Client: The target is a vertebrate glutaredoxin-like protein: TTFSPSDLKNFLIYTLTLFLSNFNICFNKPCPLCDEAKEVLEPYKKRFILQEVDITLPENSGWYDKYKYDIPVFHFNGKFLMKHRVDIQKFEDRLRKLELQSEGSQ

The starting antibody Fv, with its heavy chain (HC) and light chain (LC) each numbered sequentially, is: VH: QVQLQESGPGLVKPSETLSLTCTVSGGSISGNYWSWIRQPPGKGLEWIGYINSSGISNYNPSLKSRVTISVDTAKNQFSLNLNSVTAADTAVYYCARLNSVTISEDYEYNIMDVWGQGTPVTVSS VL: DIVMTQSPLSLPVTPGEPASMSCRSSQSLLDDYGYNLLDWYLQKPGQSPQLLIYLASKRFSGVSDRFSGSGSGTNFTLKISRVEAEDVGVYYCMQTDLQPYTFGPGTKVDIK

Here is the predicted structure of the unmutated complex.
């Protein structure tokens, strides 16, 4: 789902899921870096599924403890990718790697 | 000191569903990924998949059509369901923590640093 | 899937002497940060696997400095500087570059 308006204590980790994969983003609202990340990733939105993880929710308390000072944090299929600002080259490289593996699997 | 313990039936009939639970003690289930691994008798290890408390999961494609991993944060447990089992699914099943550790300011890495004792499962008619 | 191979599959060792084993992957495990995504595990008889080495060369907490890992790309080595009786078991390498994570077939270390 898209990032919704919420109080200042909401933190999110996005999971970006390809047709084969998930990718996590974590952010605090209001979050200029999180907004920047969504803008930069917009051209790729048909090639992955964005899953958001709000680190302030009770079920995510361990993620809050880990990432409260580091958001946004990006995981790609459960594996750390980057944090703070999107490195589009790293994102593209990982996305292409997964897409290539998927083509070989079909 | 986190500890993991697998539980579930040791014998499952062919075509039925294998259901296992891993109980996490000494730590919270949130903030990590949690993995299932299996080892057929006398053979090597096979990764099944993982999940975290947000429900983000991935599965080994060889098992994807039959496997579901789920988490119950209230009970501090995660579970494995494997449908339509055959003799090929006979194995010792392990749960493990996929702990994301800091390597540098800008890099983290997931390690399977804590494993359960393993629970043997036999699929037999 | 990334195929992992290990050699030798069986490694008889003498206590007090060094031992070495290798692991190869079907494609490079070097990631975009320059780390080799290769871990080593030891499974002692009757026990669950335990982590020894991660990122090809980093020793896990509590692991003896007799163990060292090296290598890059597709070729990796685990060394034991002085074998002890408790080192008996099967050593597995595992790649974490692409899911599914895959293990090698193991190197079985026995005292001879």
């Amino acid at each position: 789902t898209t990032f919704s308006p919420s109080d200042l204590k909401n933190f999110l980790i996005y999971t970006l899921t390809l047709f084969l994969s998930n990718f996590n983003i974590c952010f605090n609202k209001p979050c200029p870096l999180c907004d920047e990340a969504k803008e930069v990733l917009e051209p790729y939105k048909k090639r992955f599924i964005l899953q958001e993880v709000d680190i302030t929710l009770p079920e995510n308390s361990g993620w809050y403890d880990k990432y409260k000072y580091d958001i946004p944090v990006f995981h790609f299929n459960g594996k750390f990718l980057m944090k703070h600002r999107v490195d589009i080259q790293k994102f593209e490289d990982r996305l292409r790697k997964l897409e290539l593996q998927s083509e070989g699997s079909q | 000191q986190v500890q993991l313990q697998e539980s579930g039936p040791g014998l499952v009939k062919p075509s039925e569903t294998l259901s296992l639970t891993c109980t996490v003690s000494g730590g919270s289930i949130s903030g990590n990924y949690w993995s299932w691994i299996r080892q057929p008798p006398g053979k090597g290890l096979e990764w099944i998949g993982y999940i975290n408390s947000s429900g983000i999961s991935n599965y080994n494609p060889s098992l994807k059509s039959r496997v579901t991993i789920s988490v119950d944060t209230a009970k501090n447990q995660f579970s494995l369901n494997l449908n339509s089992v055959t003799a090929a699914d006979t194995a010792v099943y392990y749960c493990a923590r996929l702990n994301s550790v800091t390597i540098s300011e800008d890099y983290e890495y997931n390690i399977m640093d804590v494993w359960g004792q393993g629970t043997p499962v036999t699929v037999s008619s | 899937d990334i195929v992992m191979t290990q050699s030798p599959l069986s490694l008889p060792v003498t206590p007090g002497e060094p031992a070495s084993m290798s692991c190869r992957s079907s494609q490079s495990l070097l990631d975009d940060y320059g780390y080799n995504l290769l871990d080593w595990y030891l499974q002692k008889p009757g026990q669950s696997p335990q982590l020894l080495i991660y990122l090809a060369s980093k020793r896990f907490s509590g692991v003896s400095d007799r163990f060292s890992g090296s290598g890059s790309g597709t070729n990796f080595t685990l060394k034991i500087s002085r074998v002890e009786a408790e080192d008996v078991g099967v050593y597995y390498c595992m790649q974490t570059d692409l899911q599914p994570y895959t293990f090698g077939p193991g190197t079985k270390v026995d005292i001879k």

Consultant: All structures and binding effects here are computed predictions, not experimental measurements.

Client: Does HC N52E loosen the predicted hold on the target?

Consultant: No, the predicted hold becomes firmer. In CDR-H2, N52 only grazes target W63, whereas glutamate rests against it and forms a hydrogen bond. The longer side chain probably brings an acceptor within reach of the indole NH. This design becomes the current lead.

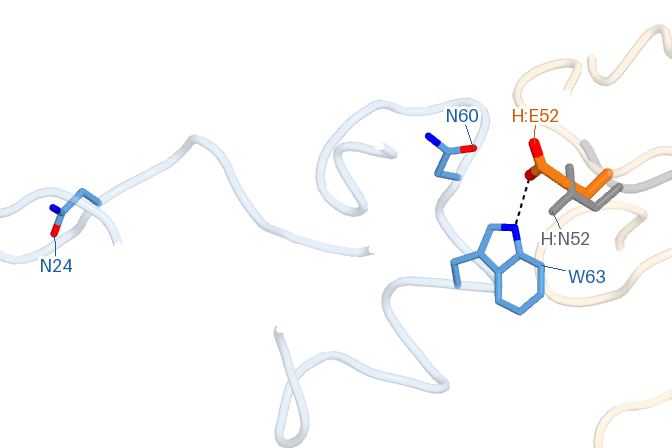
HC N52E near target N60 and W63, with the old side chain gray, the new one orange and target residues blue. Dashes in these pictures mark polar contacts in a single prediction; only those that persist from model to model count as bonds in the text.

Client: Is HC I56R predicted to bind more weakly or more strongly than the current lead?

Consultant: Probably neither; the predictions are roughly equal. This CDR-H2 isoleucine lies against target strand residues T17 and Q51, and arginine lies against T15 and Q51. Its long stem seems to substitute for isoleucine without the charge finding a partner. I56 stays.

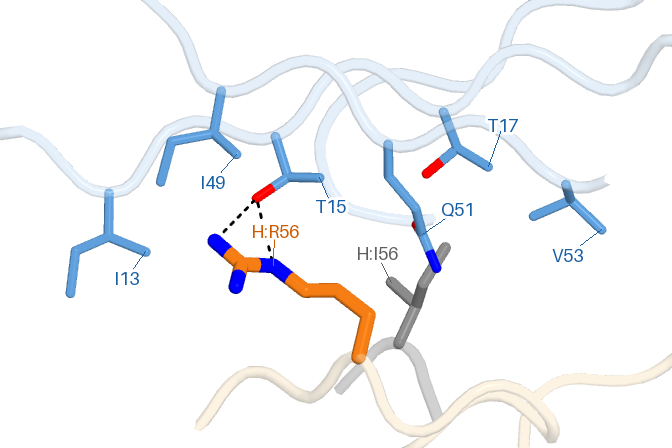
HC I56R beside target T15, T17 and Q51.

Client: Is HC N99Y enhancing, neutral or detrimental for predicted affinity?

Consultant: Neutral, as modelled. N99 in CDR-H3 hardly reaches target K66, and tyrosine makes no lasting target contact. The ring apparently has nothing to engage, and the mutation is dropped.

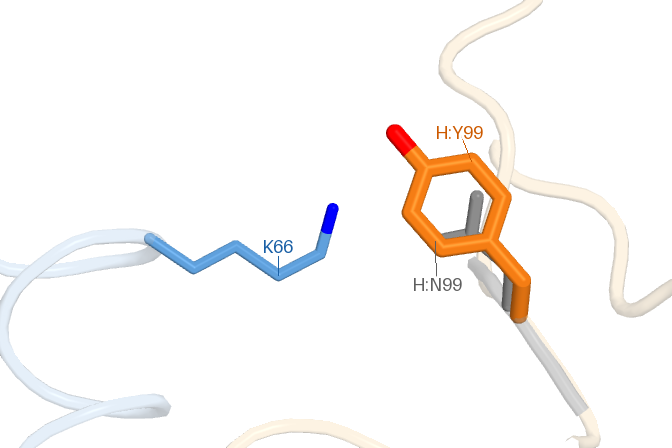
HC N99Y near target K66.

Client: What would you expect HC N58Q together with LC L98N to do to binding?

Consultant: Probably nothing, going by the prediction. In CDR-H2, glutamine turns a marginal contact with target N77 into hydrogen bonds with T15 and N77. In CDR-L3, leucine leans on target K97 and Q101, while asparagine keeps only Q101 and hydrogen-bonds to it. The polar gains may offset the lost packing, or both may matter little. Neither mutation is kept.

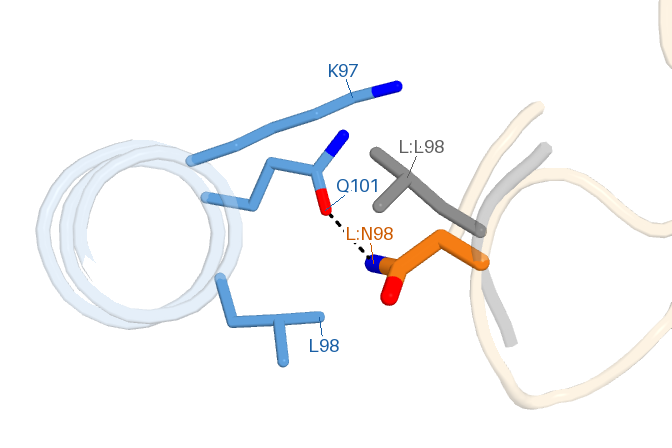
LC L98N beside target K97, L98 and Q101.

Client: Does HC E108K weaken the modelled grip?

Consultant: Yes, the predicted grip is reduced. E108 in CDR-H3 sits against target Y67 and F80 and hydrogen-bonds to Y67. Lysine preserves the packing and gains a salt bridge with target D70, but loses that hydrogen bond. An acceptor likely suits the Y67 hydroxyl better, and positive charge may be unwelcome on this lysine-rich face. E108 stays.

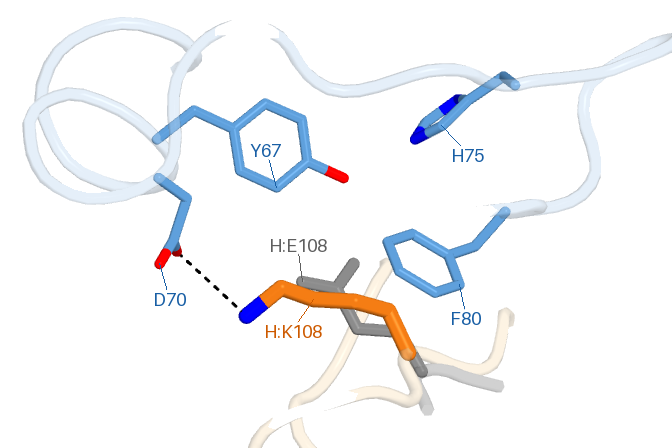
HC E108K among target Y67, D70, H75 and F80.

Client: Would LC Y101R come out weaker or stronger in the predictions?

Consultant: Most likely about equal. The CDR-L3 tyrosine just brushes target K79, and arginine holds no consistent contact. The position seems to contribute little directly, and the current lead stands.

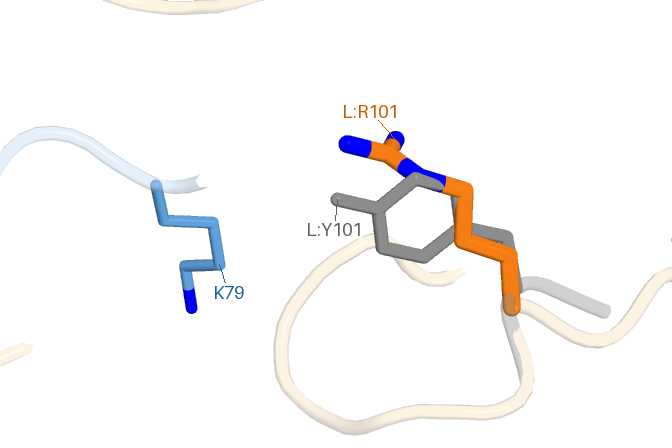
LC Y101R near target K79.

Client: How would you classify HC Y33K combined with HC Y107F?

Consultant: Strongly detrimental, by prediction. Y33 in CDR-H1 nestles against target W63, H75 and G78 and hydrogen-bonds to H75. Lysine retains only G78, bonding to its backbone, while HC Y50 loses its own bond there. In CDR-H3, phenylalanine settles against target F80, which Y107 scarcely meets. A charge in this partly aromatic site is a plausible culprit, but the mutations are not separated. Both are discarded.

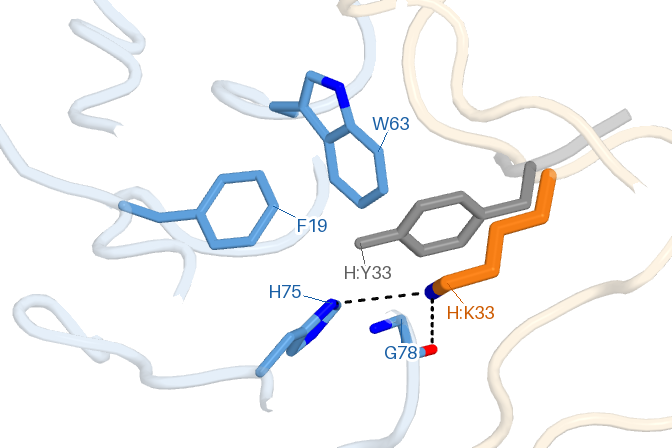
HC Y33K among target F19, W63, H75 and G78.

Client: What is HC S100Y expected to do to binding strength?

Consultant: Probably nothing. S100 in CDR-H3 hydrogen-bonds to target K66 through its backbone. Tyrosine keeps that bond, lies against target W63, K66, H75 and F80, and bonds to H75 and the G78 backbone. The contacts do not explain why so much added interaction brings no predicted gain. It is not adopted.

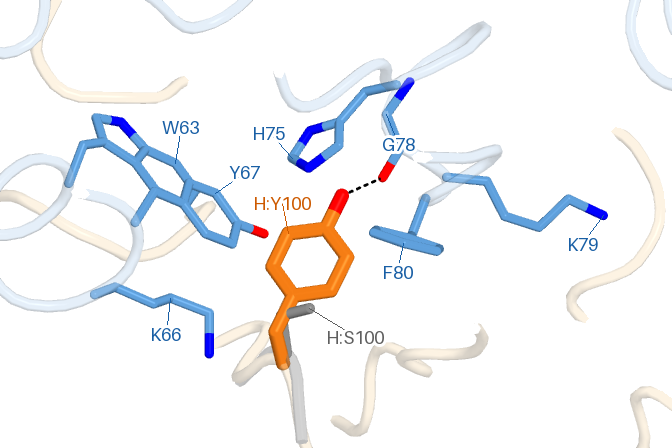
HC S100Y amid target W63, K66, H75, G78 and F80.

Client: Does LC D97G reduce the computed hold?

Consultant: Yes, in the prediction it does. This CDR-L3 aspartate forms a salt bridge with target K97, and its backbone bonds to target K79. Glycine loses both, and neighboring LC L98 slips off K97. The acid likely complements the basic target helix, and glycine may also make the loop floppier. D97 stays.

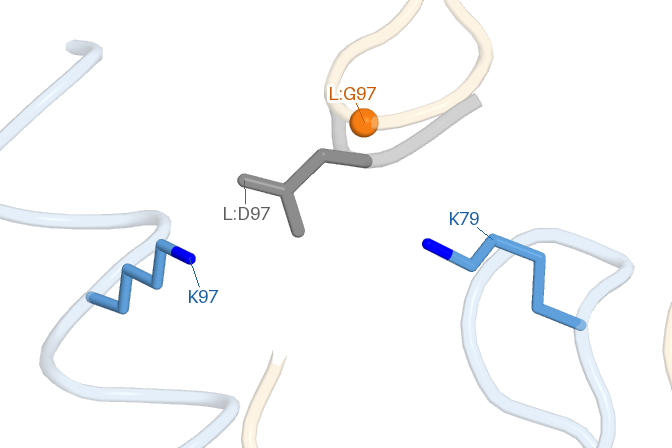
LC D97G near target K79 and K97.

Client: Would the predicted binding of HC N32K be weaker or stronger?

Consultant: Neither, most likely. Asparagine and lysine alike only skim target W63 from CDR-H1. Nearby, target K66 trades a bond with the HC S100 backbone for a salt bridge with HC E108, which may be an even exchange. The current lead is unchanged.

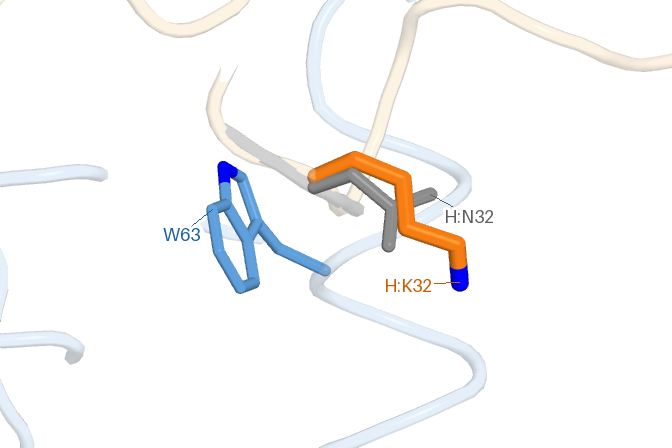
HC N32K near target W63.

Client: Is LC L98G enhancing, neutral or detrimental?

Consultant: Neutral, as computed. Glycine gives up leucine's packing against target K97 and Q101, while LC D97 picks up a hydrogen bond to Q101. Since asparagine is also tolerated in the earlier pair, the leucine appears dispensable. With no gain, the mutation is left out.

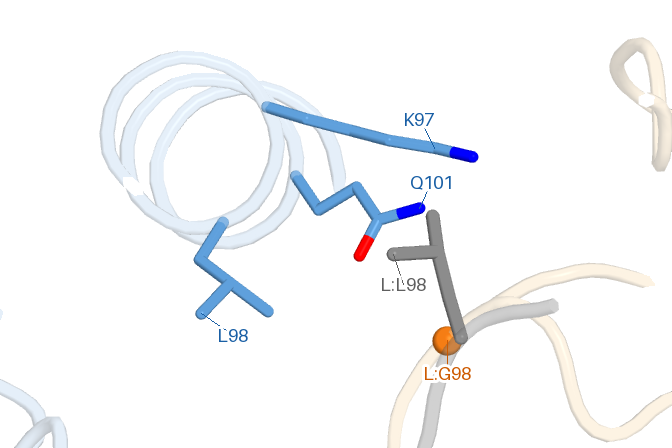
LC L98G beside target K97, L98 and Q101.

Client: What do you expect from HC Y33Q?

Consultant: Probably no change in predicted binding. Glutamine loses the ring's contacts with target W63 and H75 and bonds to the G78 backbone instead. HC Y50 also lets go of G78, and HC E52 loses its bond to W63. The contacts leave this tolerance unexplained, but it suggests that losing the ring cannot alone account for the Y33K and Y107F result. Y33 stays.

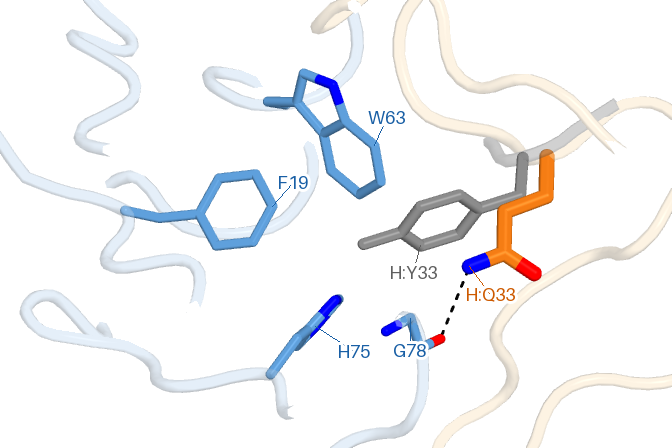
HC Y33Q among target F19, W63, H75 and G78.

Client: Is HC Y33E with HC E105G predicted to loosen the hold?

Consultant: Yes, the modelled hold is weaker. Glutamate at 33 loses tyrosine's packing and hydrogen bond, only brushing target H75, G78 and K79. Glycine at 105 in CDR-H3 loses the backbone bond to target K83. With glutamine tolerated, position 33 may dislike charge of either sign, though each charged variant carries a second mutation that could be responsible. Neither is kept.

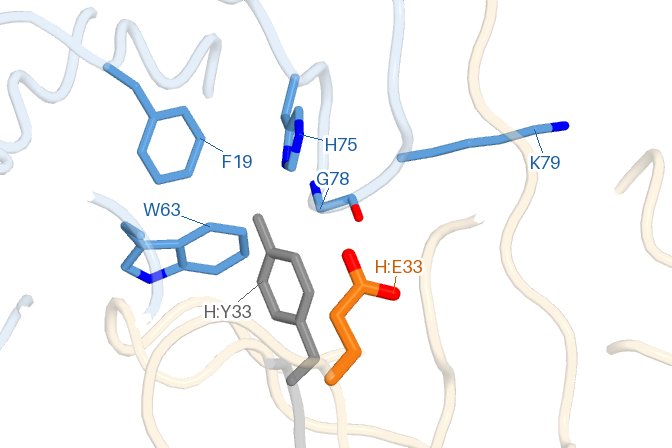
HC Y33E near target W63, H75, G78 and K79.

Client: Is HC S100T with LC Y33D expected to be weaker or stronger than the current lead?

Consultant: Stronger, most likely, as modelled. Threonine keeps serine's backbone bond to target K66 and adds packing against it. In CDR-L1, tyrosine's contacts with target K90 and the L81 backbone give way to an aspartate salt bridge with K90. Both charge pairing and a snugger fit could help, and the credit cannot be divided. Both mutations enter the current lead.

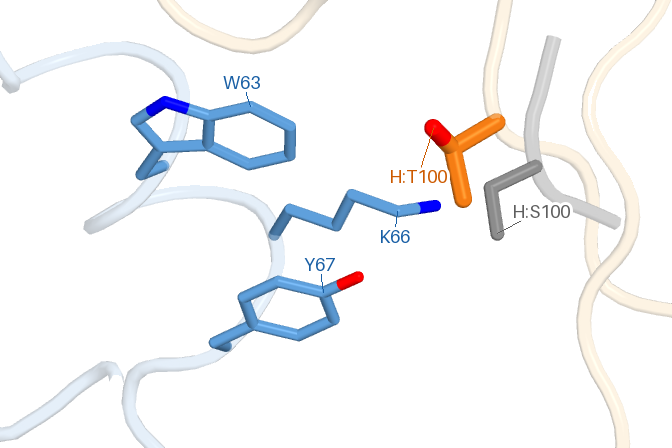
HC S100T beside target W63, K66 and Y67.

Client: How would you classify HC S53A plus HC T100P?

Consultant: Neutral, by prediction. Alanine in CDR-H2 loses serine's hydrogen bonds to target N60 and the E59 backbone. Proline preserves threonine's contacts with target K66 and adds packing against W63. The effects may cancel or both be small. The backbone bond to K66 survives each of these substitutions at 100, which may explain that position's tolerance. The pair is not retained.

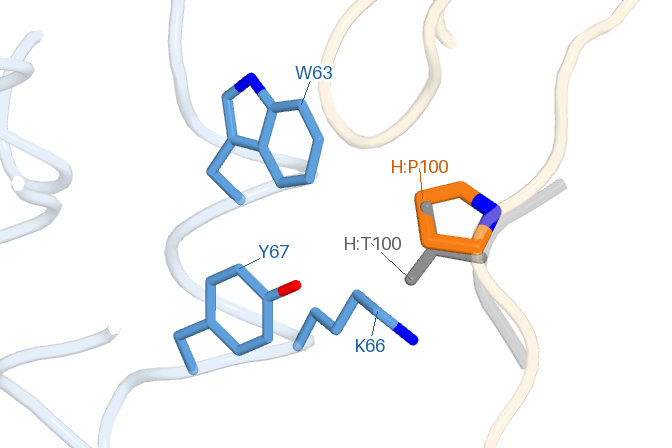
HC T100P beside target W63, K66 and Y67.

Client: What would HC G31L do to predicted binding?

Consultant: Probably strengthen it, according to the prediction. Glycine in CDR-H1 makes only glancing contact with target helix residues G62, W63 and K66, whereas leucine fits against them. Adjacent HC S30 also gains backbone-to-backbone bonds with G62 and W63. Leucine likely fills a gap between the tryptophan ring and the lysine stem, helping seat the loop. It joins the current lead.

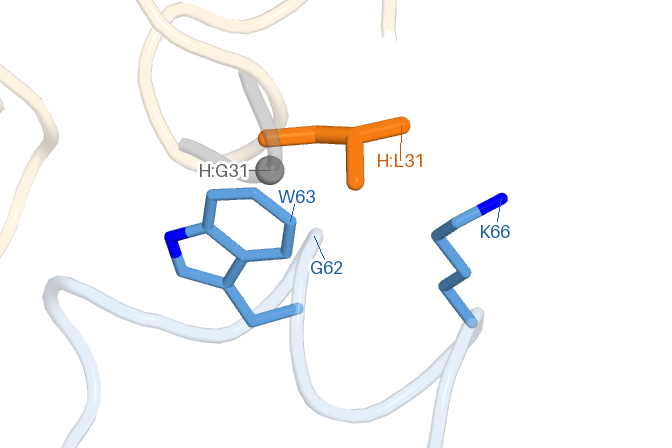
HC G31L against target G62, W63 and K66.

Client: Which design is best overall?

Consultant: That last one, carrying HC G31L, N52E and S100T with LC Y33D. It is predicted to bind far better than the start, with a confidently modelled interface. Its sequence is: VH: QVQLQESGPGLVKPSETLSLTCTVSGGSISLNYWSWIRQPPGKGLEWIGYIESSGISNYNPSLKSRVTISVDTAKNQFSLNLNSVTAADTAVYYCARLNTVTISEDYEYNIMDVWGQGTPVTVSS VL: DIVMTQSPLSLPVTPGEPASMSCRSSQSLLDDDGYNLLDWYLQKPGQSPQLLIYLASKRFSGVSDRFSGSGSGTNFTLKISRVEAEDVGVYYCMQTDLQPYTFGPGTKVDIK

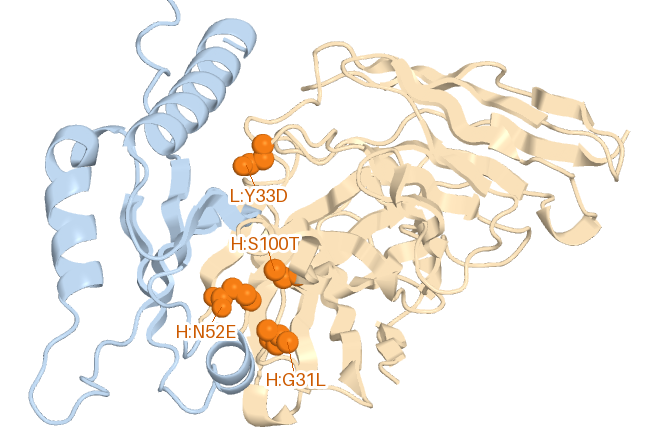
The final complex, with the target pale blue, the binder pale orange and side chains that differ from the start as orange spheres.

Client: What does this target want from a binder?

Consultant: Around the target helix bearing W63, K66 and Y67, the predictions favor a hydrophobic side chain at HC 31, an acceptor long enough to reach W63 at HC 52, and glutamate at HC 108 to engage Y67 and K66. HC 100 supplies a backbone bond to K66 and accepts varied side chains. Beside target H75 and G78, they favor an uncharged HC 33, either tyrosine or glutamine.

Along the basic helix bearing target K90, R94 and K97, they favor acids: aspartate at LC 97 and, with less certainty because it arrives in a pair, at LC 33.

They argue against lysine at HC 108, glycine at LC 97 and, tentatively, charge at HC 33. The substitutions at HC 32, 56 and 99 and LC 98 and 101 change little, and extra contacts alone do not ensure better predicted binding.